Biochemist: The starting design is a nanobody against a ubiquitin-like domain-containing protein from Saccharomycetales yeasts.

The nanobody sequence: EVQLVESGGGLVQPGGSLTLSCAASGFTISLSRLAWYRQAPGKKRELVAFISVSGNANYMDSVKGRFTISRDNAKNSVYLQMNSLRAEDTAVYYCAAMDKYTREYSWGQGTLVTVSS

The target sequence: MSEPAQSNGQTPDVKPDVKPDVKTETHINLKVSDGSSEIFFKIKRTTPLKRLMEAFAKRQGKEMNSLRFLYDGIRVQADQTPEDLDMEDNDIIEAHREQIGGSFAC

How does the nanobody sit?

Structural biologist: Every structure and effect on binding here is computed from models of the complex, with nothing measured. Numbering runs sequentially along each chain rather than by an antibody scheme.

The nanobody covers an acidic surface with a small hydrophobic patch. Its CDR2 residue Phe50 rests on target Tyr71, Ile74 and Leu85, and framework Leu47 lies against target Asp72 and Ile74. Binder Ser52, the backbone of Val53, and Asn58 hydrogen-bond to the target's Asp84 backbone, Asp86 and Gln80, respectively. Arg33 in CDR1 bonds to target Tyr71 and the Leu85 backbone, while CDR3 reaches target Asp86 and Glu88.

Biochemist: What happens with isoleucine 29 to phenylalanine, valine 53 to isoleucine and methionine 98 to arginine in the nanobody?

Structural biologist: Predicted affinity increases, and this variant becomes the parent sequence. In CDR3, Met98 lay against target Glu88, whereas Arg98 hydrogen-bonds to the target's Asp86 backbone. Ile53 keeps valine's contacts, and position 29 in CDR1 has no steady contact either way. The pose shifts, bringing binder Tyr101 against target Val22 and breaking binder Lys100's salt bridge to Asp86. Added positive charge plausibly suits this acidic surface, but no single replacement can take the credit.

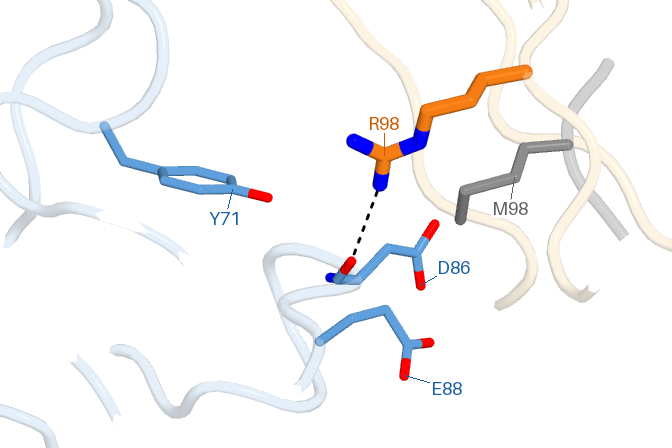
Methionine 98 to arginine, with the old side chain gray, the new one orange, and target Tyr71, Asp86 and Glu88 blue. The close-ups each come from a single predicted structure, whose polar contacts are dashed; the text follows the consensus of the predictions, so the two can differ.

Biochemist: And arginine 33 to lysine, serine 52 to tyrosine and isoleucine 53 to lysine?

Structural biologist: That is predicted to be strongly deleterious. In the parent sequence, Arg33 now forms a salt bridge with target Asp72, Ser52 grazes target Asp84 and Asp86, and Ile53 rests on Asp86. The variant cannot be placed reliably, so lysine's shorter reach at 33 and tyrosine's bulk are only possible causes.

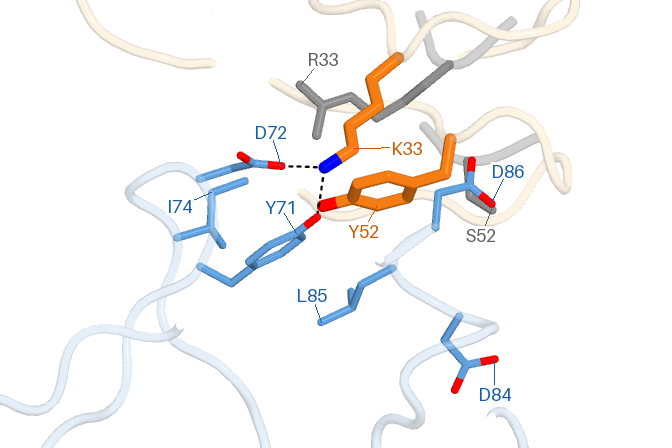
Arginine 33 to lysine and serine 52 to tyrosine, near target Asp72, Asp84 and Asp86.

Biochemist: What about phenylalanine 50 to threonine, arginine 98 to lysine and tyrosine 105 to threonine?

Structural biologist: The modelled interaction gets much weaker, and the pose becomes uncertain. Threonine probably cannot cover the hydrophobic patch as Phe50 does, though Arg98's hydrogen bond and Tyr105's faint contact with target Asp72 are also at stake.

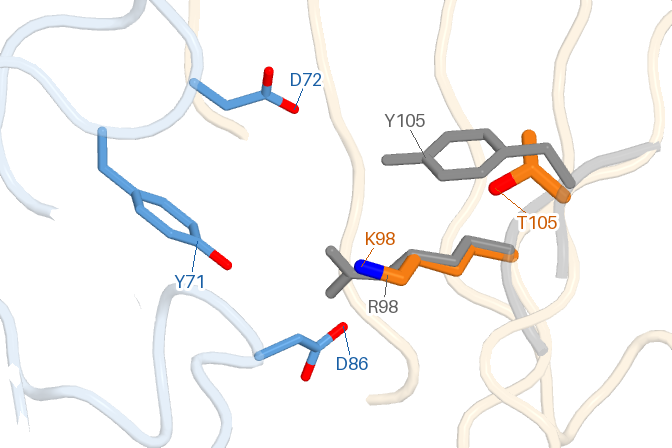
Arginine 98 to lysine and tyrosine 105 to threonine, overlaid on the parent pose beside target Tyr71, Asp72 and Asp86.

Biochemist: Serine 52 to glycine, isoleucine 53 to aspartate and lysine 100 to asparagine?

Structural biologist: Predicted affinity decreases. Ser52 and Lys100 made only glancing contacts, the latter with target Thr24 and Glu88. Aspartate at 53 would put a negative charge beside target Asp86, but without a dependable pose, repulsion remains a guess.

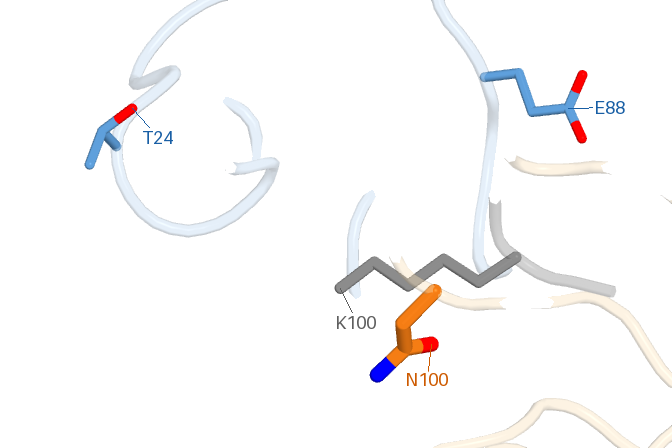
Lysine 100 to asparagine, with target Thr24 and Glu88.

Biochemist: How about serine 32 to asparagine, asparagine 56 to serine and alanine 57 to proline?

Structural biologist: Together they are computed to be favorable, and all three join the parent sequence. In CDR2, Ser56 still touches target Asp84 but lacks asparagine's hydrogen bond to it. Positions 32 and 57 make no lasting contact before or after, and binder Tyr101 leaves target Val22. These contacts do not explain the gain, although proline might stiffen CDR2.

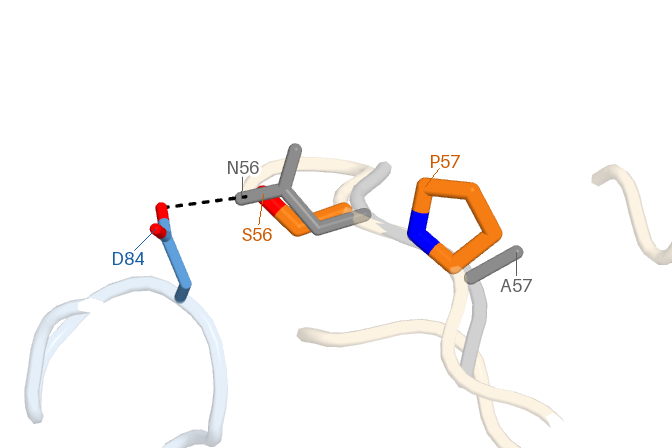
Asparagine 56 to serine and alanine 57 to proline, with target Asp84.

Biochemist: What does lysine 100 to arginine do alone?

Structural biologist: It is predicted to be deleterious. Lys100 only brushed target Glu88, while arginine lies against it and forms a salt bridge. However, it also approaches the target's positive Arg45, and the pose shifts, which may outweigh the new pairing.

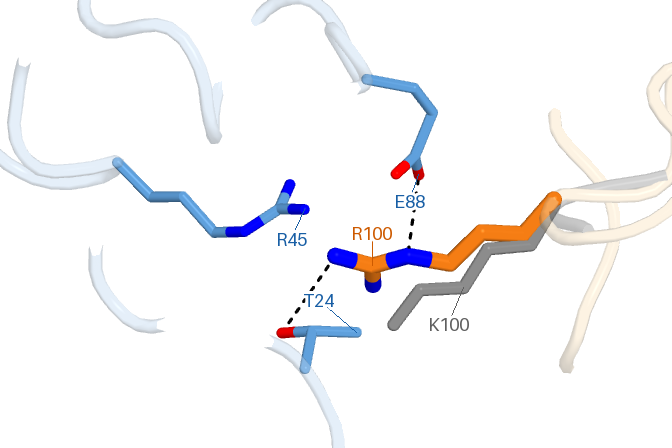
Lysine 100 to arginine, with the old binder overlaid on the new pose near target Thr24, Arg45 and Glu88.

Biochemist: And phenylalanine 50 to aspartate, asparagine 58 to serine and tyrosine 59 to asparagine?

Structural biologist: Predicted affinity decreases sharply, and no trustworthy arrangement emerges. Phe50 covered target Ile74 and Leu85, Asn58 bonded to target Gln80, and Tyr59 skimmed Ile74. Burying a charge against that greasy patch is a likely cost, though it is not isolated here.

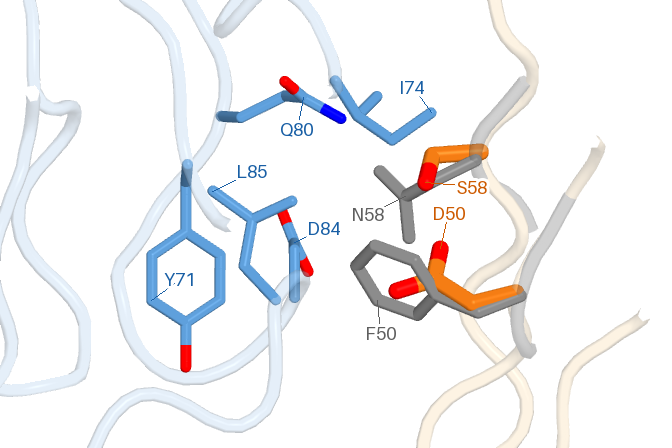
Phenylalanine 50 to aspartate and asparagine 58 to serine, overlaid on the parent pose near target Ile74, Gln80 and Leu85.

Biochemist: Serine 56 to lysine, lysine 100 to histidine and arginine 103 to asparagine?

Structural biologist: This variant is computed to be highly unfavorable, and its placement is unclear. Beyond Ser56's contact with target Asp84 and Lys100's light touch on Glu88, it disturbs a well-connected CDR3 residue. Arg103 bonded to target Tyr71, lay along Glu88 and paired with Asp91, and a short, neutral asparagine is unlikely to do all that.

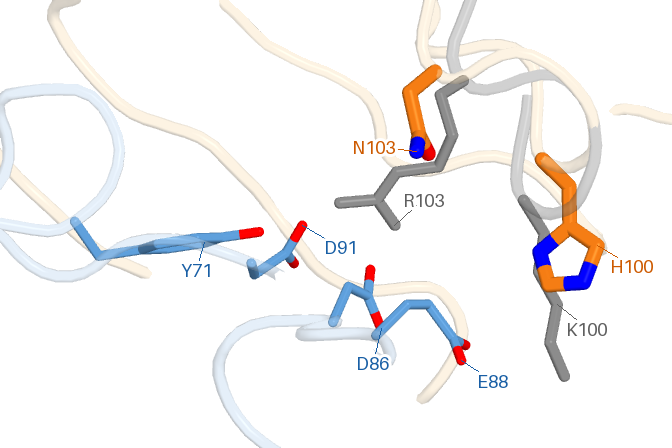
Arginine 103 to asparagine and lysine 100 to histidine, overlaid on the parent pose near target Tyr71, Glu88 and Asp91.

Biochemist: What comes of serine 52 to threonine, serine 54 to arginine and serine 56 to lysine?

Structural biologist: The modelled interaction gets far weaker. Locally it looks attractive: Thr52 adds target Leu85 to serine's contact with Asp86, while Arg54 and Lys56 form salt bridges with target Glu83 and Asp84, which the serines merely touched. Elsewhere, binder Arg33 and Tyr37 gain hydrogen bonds, but Arg98 leaves the target's Asp86 backbone and takes over Arg103's pairing with target Asp91. That rearrangement may be costly, though the contacts give no clear explanation.

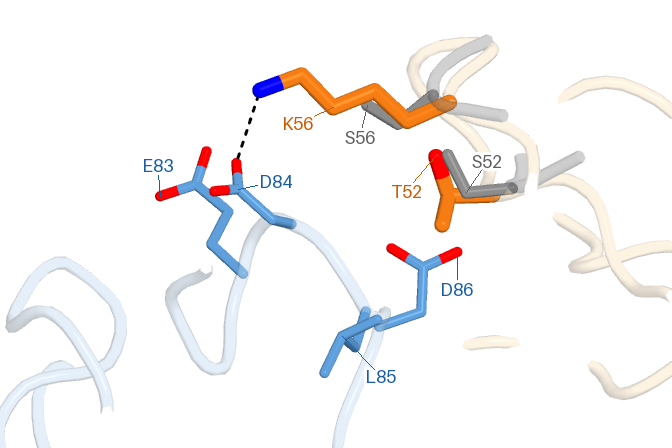
Serine 52 to threonine and serine 56 to lysine, along target Glu83 through Asp86.

Biochemist: And serine 56 to glutamate by itself?

Structural biologist: It is predicted to be very deleterious, even though binder Tyr101 regains target Val22. Both side chains sit against target Asp84, so glutamate probably brings unwelcome bulk and a repelling charge.

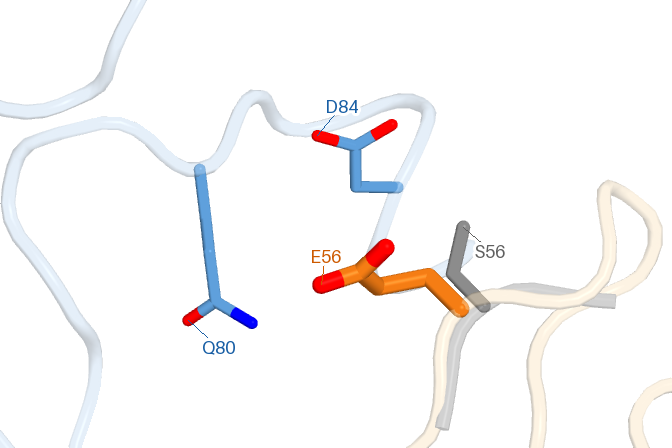
Serine 56 to glutamate, with target Gln80 and Asp84.

Biochemist: Serine 52 to asparagine?

Structural biologist: Predicted affinity decreases steeply. Ser52 nestled against target Asp86, and with asparagine the nanobody finds no convincing position. This suggests little room for a larger side chain.

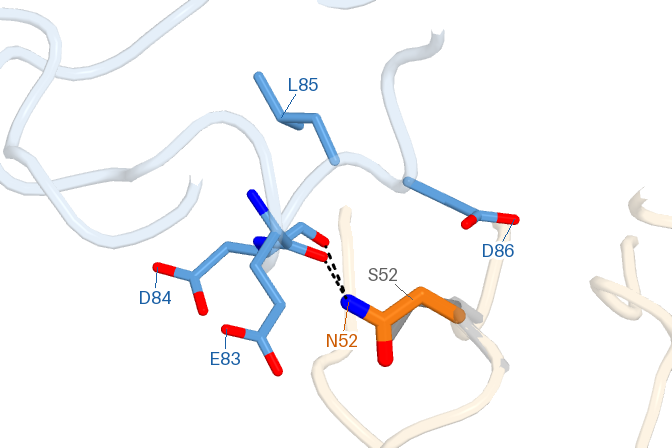
Serine 52 to asparagine, beside target Glu83 through Asp86.

Biochemist: What about arginine 33 to serine, phenylalanine 50 to valine and serine 52 to lysine?

Structural biologist: The combination is computed to be strongly unfavorable, leaving the pose unresolved. It removes the salt bridge to target Asp72, shrinks the cover over target Ile74 and Leu85, and lengthens the side chain beside Asp86. Any of these could contribute.

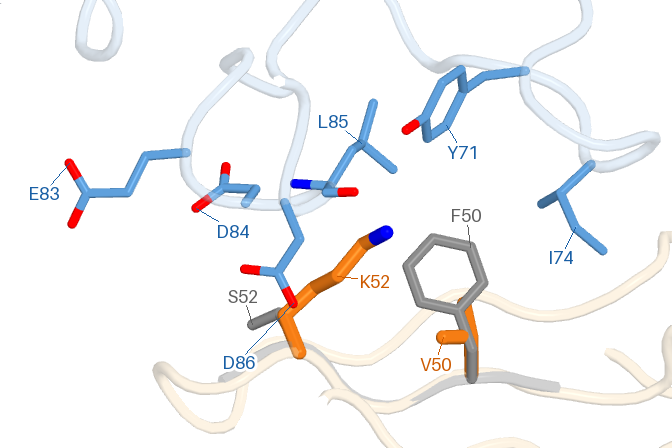
Serine 52 to lysine and phenylalanine 50 to valine, overlaid on the parent pose near target Ile74, Leu85 and Asp86.

Biochemist: Isoleucine 53 to lysine, serine 56 to lysine and arginine 103 to tyrosine?

Structural biologist: Here the modelled interaction gets much weaker. Lys53 and Lys56 add salt bridges to their target neighbors, Asp86 and Asp84, but Lys53 also nears target Arg45. Tyr103 stays against target Glu88 and bonds to the Asp89 backbone, giving up Tyr71 and Asp91, which binder Arg33 and Arg98 pick up. Extra salt bridges apparently cannot offset the other changes.

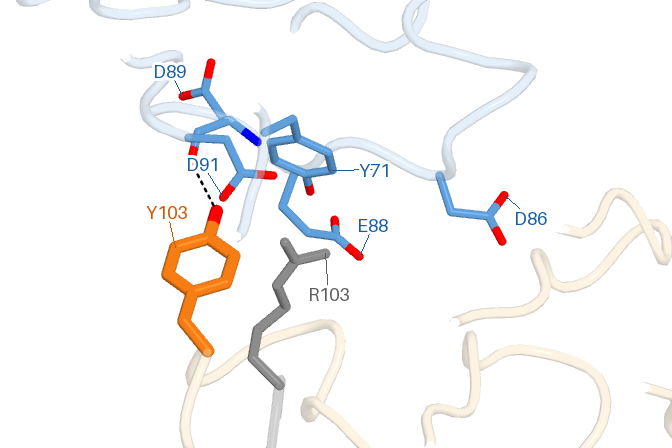
Arginine 103 to tyrosine, with target Tyr71, Glu88, Asp89 and Asp91.

Biochemist: What does tyrosine 105 to aspartate do?

Structural biologist: It is predicted to be beneficial and enters the parent sequence. Tyr105 in CDR3 hydrogen-bonded to target Asp72, whereas aspartate has no persistent target contact. Binder Arg98 also loses its bond to the target's Asp86 backbone. These losses do not explain the improvement, though Asp105 might help orient nearby binder arginines.

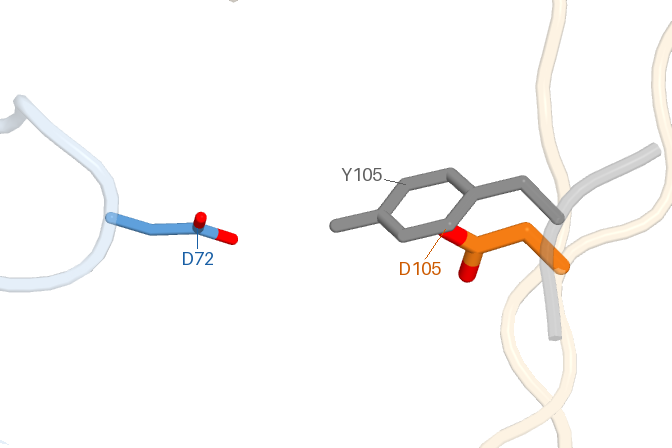
Tyrosine 105 to aspartate, with target Asp72.

Biochemist: And arginine 103 to asparagine alone?

Structural biologist: Predicted affinity decreases greatly. Arg103 bonded to target Tyr71 and the Asp86 backbone, paired with Asp91 and lay along Glu88. Asparagine keeps only the Glu88 contact, and binder Lys100 loses its own salt bridge to that residue. Arginine's reach, charge and hydrogen-bond donors seem to tie this region together.

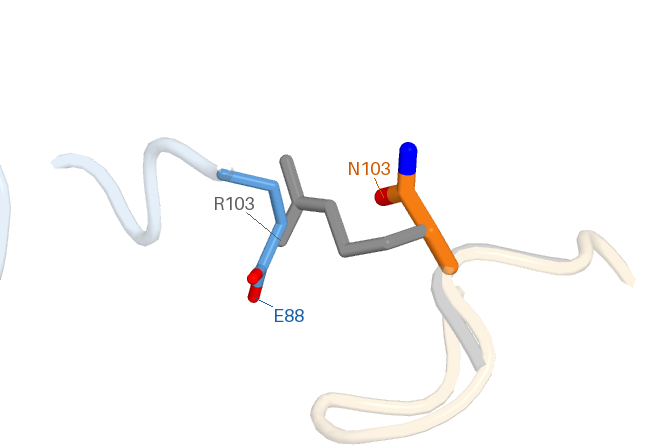
Arginine 103 to asparagine, with the old binder overlaid on the new pose beside target Glu88.

Biochemist: Serine 52 to arginine?

Structural biologist: That is computed to be very unfavorable. In the current parent sequence, Ser52 hydrogen-bonds to the target's Asp84 backbone, while the variant has no reliable placement. Arginine's charge should suit the surrounding acids, so its size is the likelier problem.

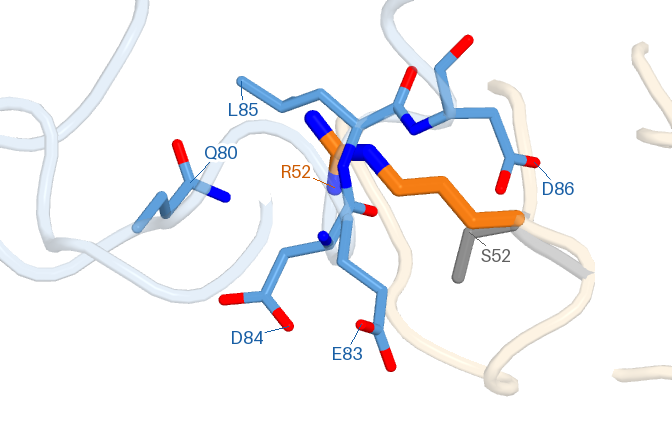
Serine 52 to arginine, overlaid on the parent pose near target Gln80, Asp84 and Asp86.

Biochemist: How does serine 56 to threonine fare?

Structural biologist: The modelled interaction gets weaker. Threonine touches target Asp84 as serine does, but binder Arg103 loses its bond to the target's Asp86 backbone. Even one extra methyl group may alter how the nanobody sits.

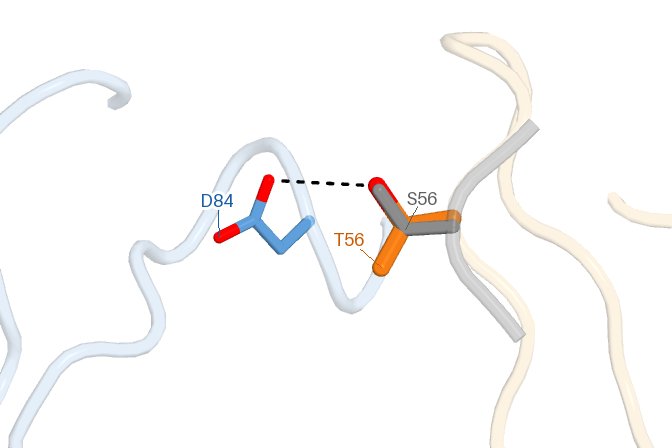
Serine 56 to threonine, with target Asp84.

Biochemist: And phenylalanine 50 to methionine, serine 52 to proline and serine 56 to proline?

Structural biologist: They are predicted to be severely deleterious together, with no well-defined complex. Methionine removes the ring lying on target Tyr71, Ile74 and Leu85. The prolines replace both serines contacting target Asp84 and may distort CDR2.

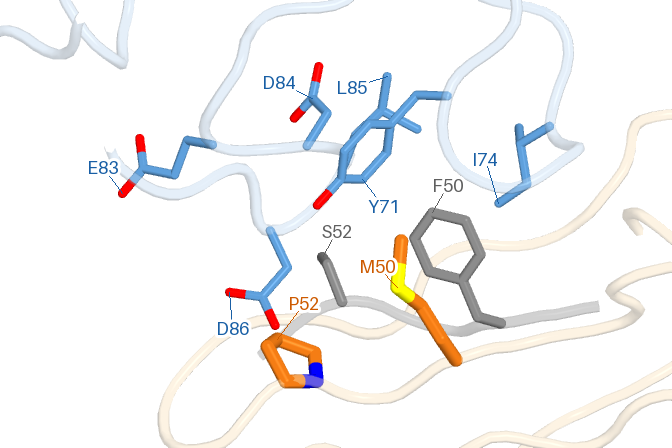
Phenylalanine 50 to methionine and serine 52 to proline, with target Tyr71, Ile74, Asp84 and Leu85.

Biochemist: Which design comes out best overall?

Structural biologist: The one carrying Phe29, Asn32, Ile53, Ser56, Pro57, Arg98 and Asp105. Its modelled interaction is much stronger than the starting design's, and its interface is predicted with confidence.

Its sequence: EVQLVESGGGLVQPGGSLTLSCAASGFTFSLNRLAWYRQAPGKKRELVAFISISGSPNYMDSVKGRFTISRDNAKNSVYLQMNSLRAEDTAVYYCAARDKYTREDSWGQGTLVTVSS

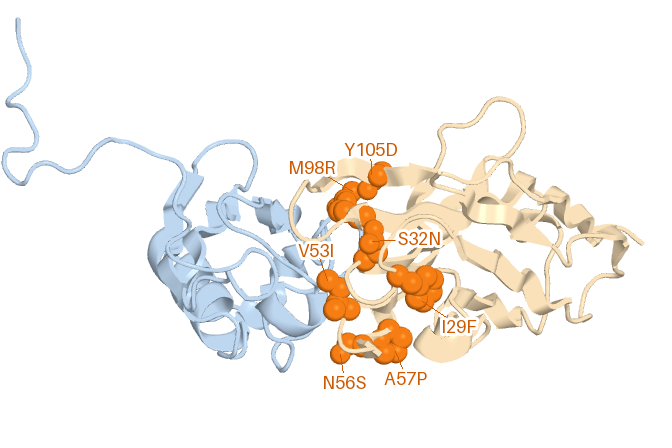
The whole final complex, with the target pale blue, the binder pale orange and side chains that differ from the start as orange spheres.

Biochemist: What does this target want from a binder?

Structural biologist: The predictions favor a hydrophobic center with precisely placed positive charges around it. Binder Phe50 covers target Tyr71, Ile74 and Leu85, with binder Leu47 alongside. Every variant lacking that ring fares far worse, although each carries other replacements too. Binder Arg33 and Arg98 pair with target Asp72, Lys100 with target Glu88, and Arg103 with target Asp91. Single replacements support arginine over asparagine at 103, lysine over arginine at 100, and aspartate over tyrosine at 105.

In CDR2, the predictions favor small serines at 52 and 56 against target Asp84, with Ile53's backbone bonding to target Asp86 and Asn58 to target Gln80. They argue against enlarging either serine, placing an acid at 56, or bringing more positive charge toward target Arg45. Even on this acidic surface, a new salt bridge is no assurance of higher predicted affinity.